# Designing a minibinder for a Nitrosopumilus output domain

A phenylalanine sits among valines and leucines on a mostly helical face of our target, the Nitrosopumilus output domain-containing protein from Candidatus Marsarchaeota. Charged residues border this nonpolar patch. Our starting design is a 91-residue minibinder that meets the site with its first two helices.

Target sequence: MRRRSNTEILSALDKALDSVLGPVVRRVIYVEVEQVFGVKRIDIPDEPDKFVQVLRMIFGVASSVLERVLAGEVAENLGLACDKMTLKDVFLRAKGEQ

Starting binder: DVVGDLYRLFEVILENRGKERLVRILEKNEDEFDPFLAENARSEEQAERFRRAFREFIRELKEAPEEEAPEVIRNFYRRLVEIEREAREAQ

All the structures and outcomes here are predictions from a model, and none has been checked by experiment. Each round makes one mutation in the template, meaning the best binder so far, and is judged against it.

## The binder's outer positions

Round 1 puts glutamate in place of Arg78, on binder helix 4, and is computed to be neutral. Neither side chain keeps any contact with the target, which probably explains why reversing the charge matters so little. The starting design remains the template.

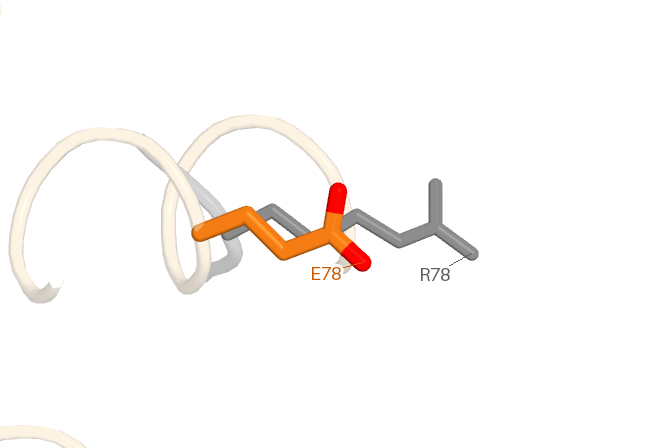
Glutamate in place of Arg78, with the old side chain gray and the new one orange; target residues, blue in close-ups, are too distant to appear here. Each close-up shows one of several predicted models, with close polar atoms joined by dashes; the description keeps to bonds found in a majority of the models.

Alanine in place of Tyr7, in round 2, is also computed to make little difference. Although helix 1 carries part of the interface, neither the ring nor the methyl group at this position steadily engages the target. Tyr7 stays.

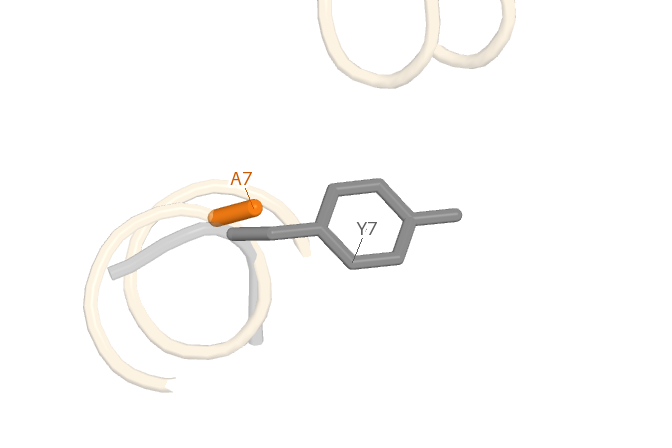
Alanine in place of Tyr7, with no target residue near enough to draw.

## Helix 1 and the target's phenylalanine

In round 3, tryptophan in place of Val12 is computed to be strongly unfavorable. The binder's valine rests against target Phe59, while tryptophan touches target Val25 and Ile58 as well. Reaching more residues need not mean fitting better: the bulky indole may crowd a space that suits valine. The template keeps Val12.

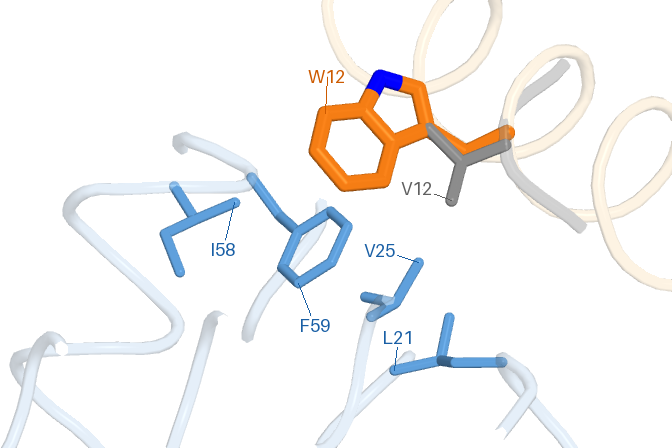
Tryptophan in place of Val12, beside target Leu21, Val25, Ile58 and Phe59.

## Helix 2 and the charged border

Round 4 brings aspartate in place of Pro35, and the computed effect is favorable. Proline has no lasting target contact, whereas aspartate forms a salt bridge with target Lys84. A turn further along helix 2, binder Glu39 gains a salt bridge with target Arg68.

Charge pairing is a plausible cause of the gain, though removing proline, which cannot donate a backbone hydrogen bond, may also help the helix. Asp35 joins the template.

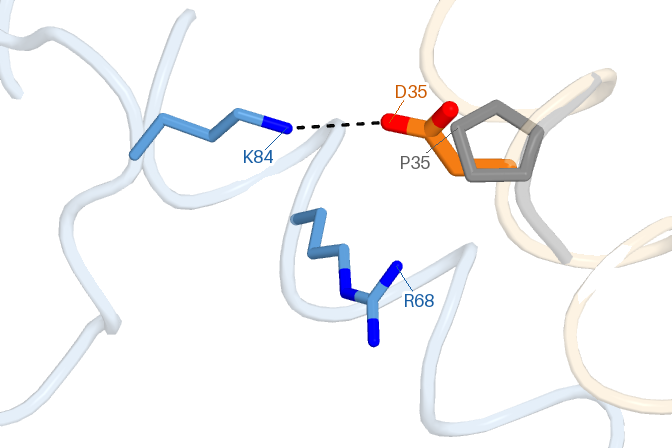
Aspartate in place of Pro35, with target Arg68 and Lys84.

## Along the target's backbone

Glutamate in place of Asp5 is computed to be unfavorable in round 5. On binder helix 1, either acid lies against target Gly60 and hydrogen-bonds to the backbone of target Val61, so the contacts do not explain the loss. The mutation is dropped.

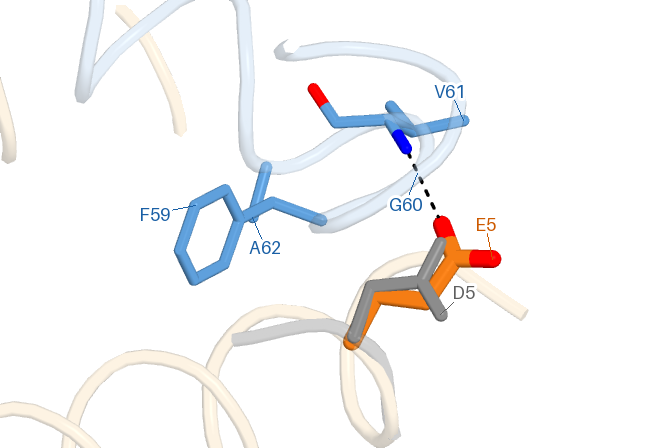
Glutamate in place of Asp5, near target Phe59, Gly60, Val61 and Ala62.

For round 6, tyrosine in place of Asp5 is computed to be favorable. The backbone hydrogen bond disappears, and the tyrosine lies across target Phe59, Gly60 and Val61. Because glycine has no side chain, it leaves room for a flat ring to approach the backbone, and the surface covered may outweigh the lost bond. The template now carries Tyr5 and Asp35.

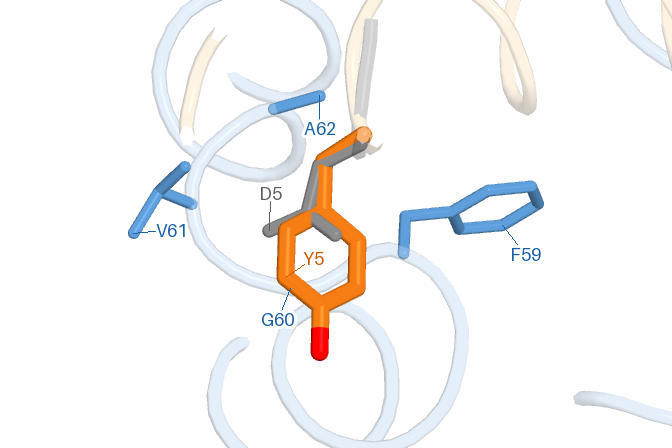
Tyrosine in place of Asp5, near target Phe59, Gly60, Val61 and Ala62.

With leucine in place of Arg17, round 7 is computed to be very unfavorable. The binder's arginine, on helix 1, donates hydrogen bonds to the backbone of target Asp18 and Ser19 while leaning on target Val20 and Leu21. Leucine retains those nonpolar neighbors and adds target Gly22, but its side chain cannot hydrogen-bond. The lost backbone bonds are the likely cost, and Arg17 is retained.

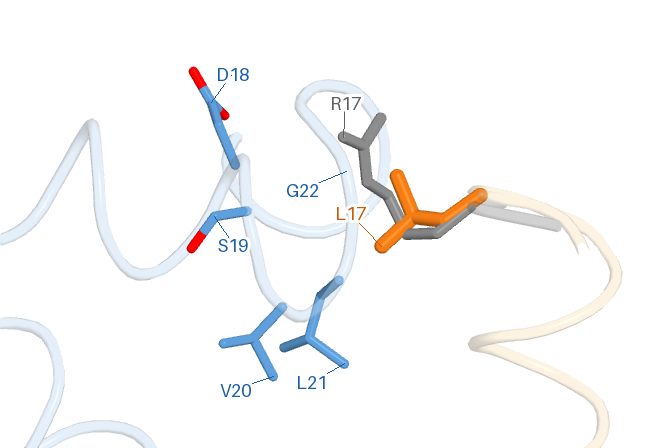
Leucine in place of Arg17, alongside the target stretch from Asp18 to Gly22.

## Opposite the target's arginine

Round 8, leucine in place of Glu32, is computed to be strongly unfavorable. This helix 2 glutamate both lies along target Arg68 and forms a salt bridge with it. Leucine still touches the arginine and also reaches target Val69, but offers no negative charge. The added nonpolar contact apparently cannot replace the ion pair, so Glu32 stays.

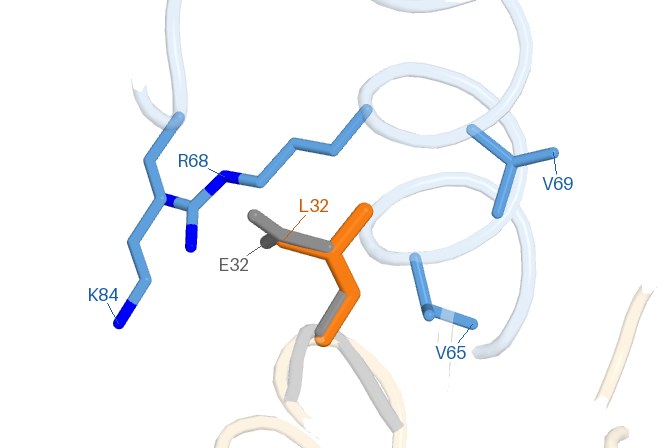
Leucine in place of Glu32, with target Val65, Arg68, Val69 and Lys84.

## Helices 3 and 4

In round 9, glutamate in place of Arg59 is computed to be neutral. This position on binder helix 3 has no persistent target contact with either charge. The template is unchanged.

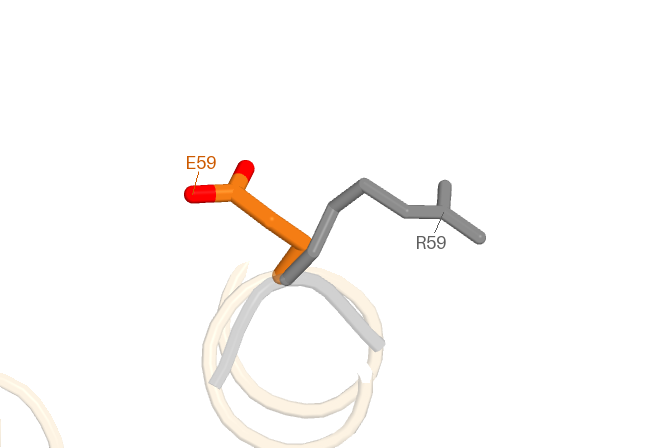
Glutamate in place of binder Arg59, with no target residue close enough to show.

Little change is computed for serine in place of Val81 in round 10. Neither the nonpolar nor the polar side chain engages the target from this part of helix 4, which fits the result. Val81 remains.

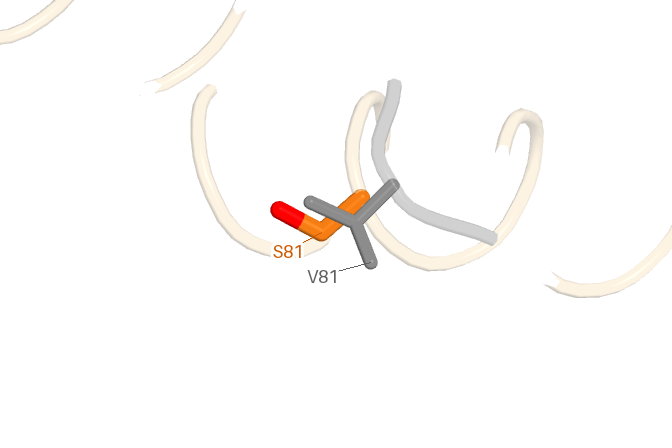
Serine in place of Val81, with the target too far away to be drawn.

## Helix 2 and the target's valines

Round 11 puts leucine in place of Asn29 and is computed to be highly unfavorable. The binder's asparagine sits against target Val69, so a hydrophobic replacement might seem a natural match. With leucine, however, the binder cannot be placed reliably on the target, and there are no new contacts to interpret. Asn29 is kept.

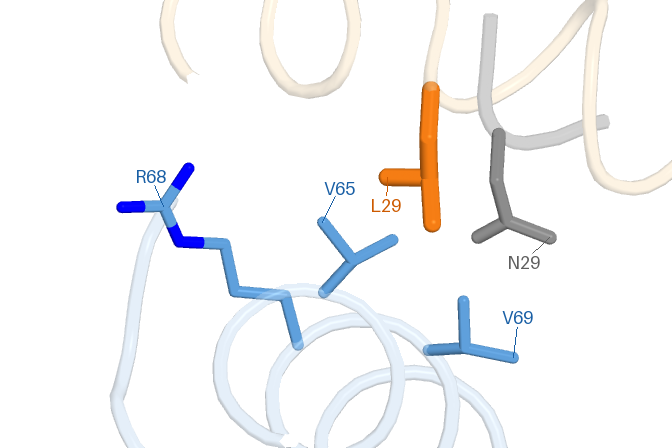
Leucine in place of Asn29, with target Val65, Arg68 and Val69.

Isoleucine in place of Asn29, in round 12, is likewise computed to be strongly unfavorable. Moving the branch closer to the backbone still leaves the modelled arrangement uncertain, including the fate of the contact with target Val69. The template does not change.

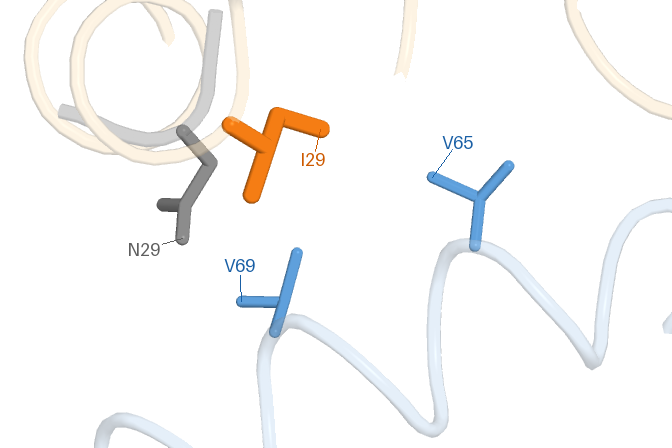
Isoleucine in place of Asn29, with target Val65 and Val69.

For valine in place of Asn29, round 13, the computed result is again very unfavorable, and the binding geometry is again in doubt. Valine is smaller than leucine or isoleucine, so bulk alone is a poor explanation. All three lack the polar amide, which may support the binder's local shape, though the contacts cannot establish this. Asn29 stays.

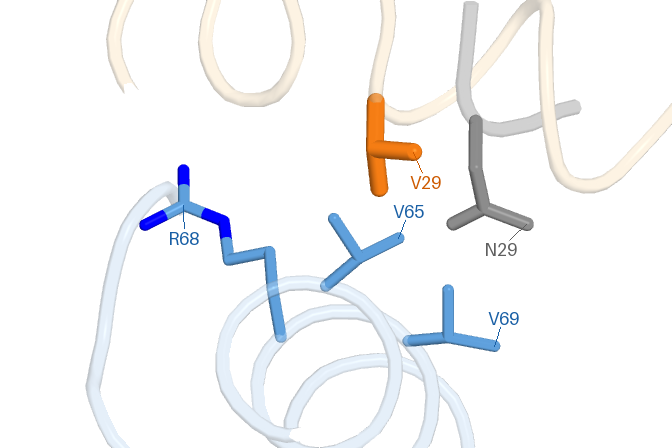
Valine in place of Asn29, with target Val65, Arg68 and Val69.

In round 14, serine in place of Phe36 is computed to be strongly unfavorable. The binder's ring covers target Val61, Ala62 and Val65, whereas serine only grazes Val65. Elsewhere, binder Val12 loses touch with target Phe59, and binder Glu39 loses its salt bridge to target Arg68. These wider losses suggest that the ring helps seat both helices. The template retains Phe36.

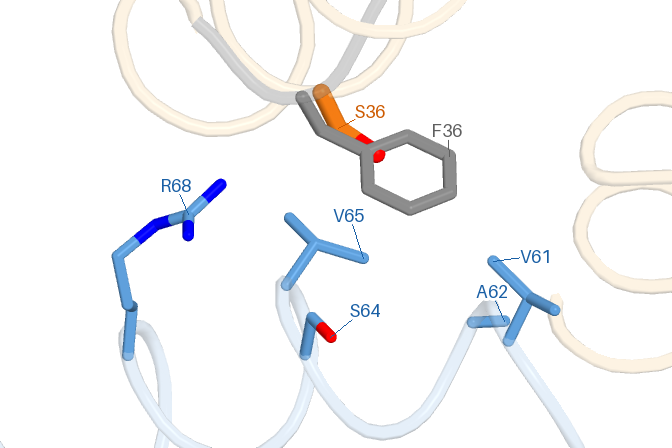
Serine in place of Phe36, facing target Val61, Ala62, Ser64, Val65 and Arg68.

## Beside the target's phenylalanine

Leucine in place of Val12 is computed to be unfavorable in round 15. It preserves the contact with target Phe59 and extends to target Val25. The penalty is milder than that of tryptophan on the earlier template, consistent with a tight space in which added bulk is increasingly costly. Val12 is kept.

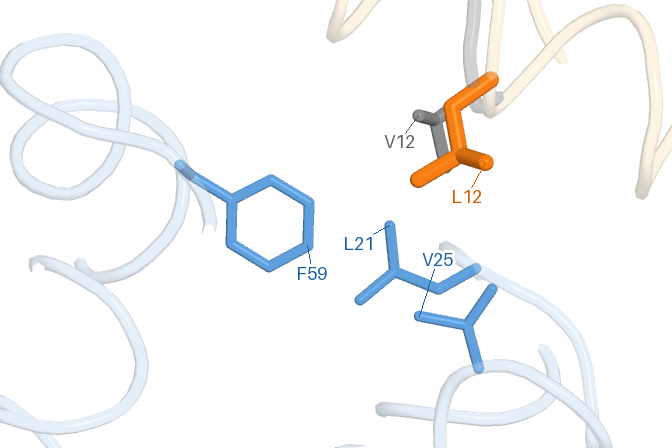
Leucine in place of Val12, beside target Leu21, Val25 and Phe59.

## The edge and center of helix 2's contact face

Round 16 has glutamate in place of Asp35 and is computed to be neutral. The longer acid keeps the salt bridge to target Lys84 and adds one to target Arg68. That arginine already pairs with binder Glu32 and Glu39, so a further partner may have little to offer. Asp35 remains in the template.

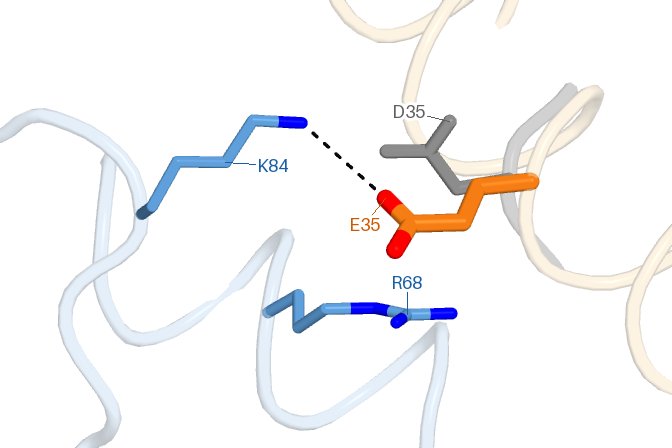
Glutamate in place of Asp35, with target Arg68 and Lys84.

In round 17, isoleucine in place of Phe33 is computed to be highly unfavorable. The binder's phenylalanine spans target Val65 and Val69, but isoleucine reaches only Val65. Binder Leu9 picks up a contact with that same valine, while the salt bridge from binder Glu39 to target Arg68 is lost. Both side chains are hydrophobic, so the ring's reach and shape probably make the difference. Phe33 stays.

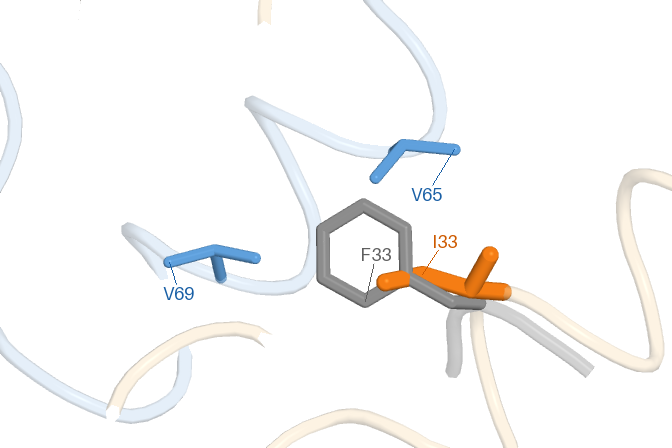
Isoleucine in place of Phe33, facing target Val65 and Val69.

## The interface as a whole

The best design carries tyrosine in place of Asp5 and aspartate in place of Pro35. It is computed to be favorable relative to the start, and its interface is predicted with confidence.

Final binder: DVVGYLYRLFEVILENRGKERLVRILEKNEDEFDDFLAENARSEEQAERFRRAFREFIRELKEAPEEEAPEVIRNFYRRLVEIEREAREAQ

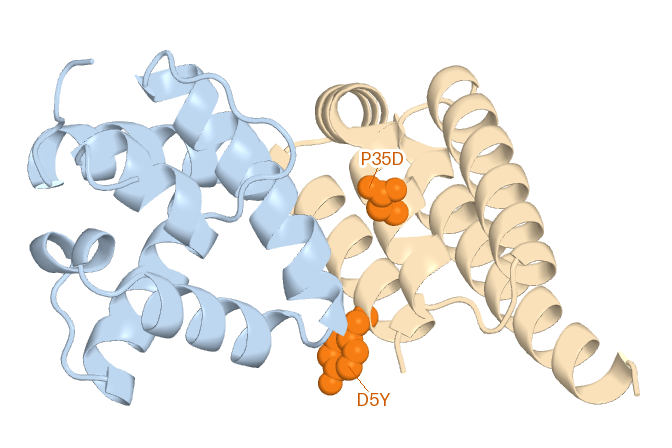
The final complex, with the target pale blue, the binder pale orange, and binder Tyr5 and Asp35 as orange spheres.

Over the target's nonpolar patch, the predictions favor closely matched shapes. They call for aromatic rings at binder positions 33 and 36, against the target surface from Val61 to Val69, and tyrosine over either acid at position 5, across target Gly60. Binder position 12 does best with a compact valine against target Phe59. Binder Leu9 and Ile25 add nonpolar contacts, and Lys28 pairs with target Glu73 and Glu76, but no round tests these positions.

Around the patch, the predictions favor polar partners: binder Arg17 for the backbone of target Asp18 and Ser19, binder Glu32 for target Arg68, and either acid at position 35 for target Lys84. They also favor keeping binder Asn29, for reasons that remain unclear, and show no gain from the mutations tried outside the interface. For better predicted binding, avoid enlarging Val12, shrinking Phe33 or Phe36, and trading Arg17, Asn29 or Glu32 for an aliphatic side chain.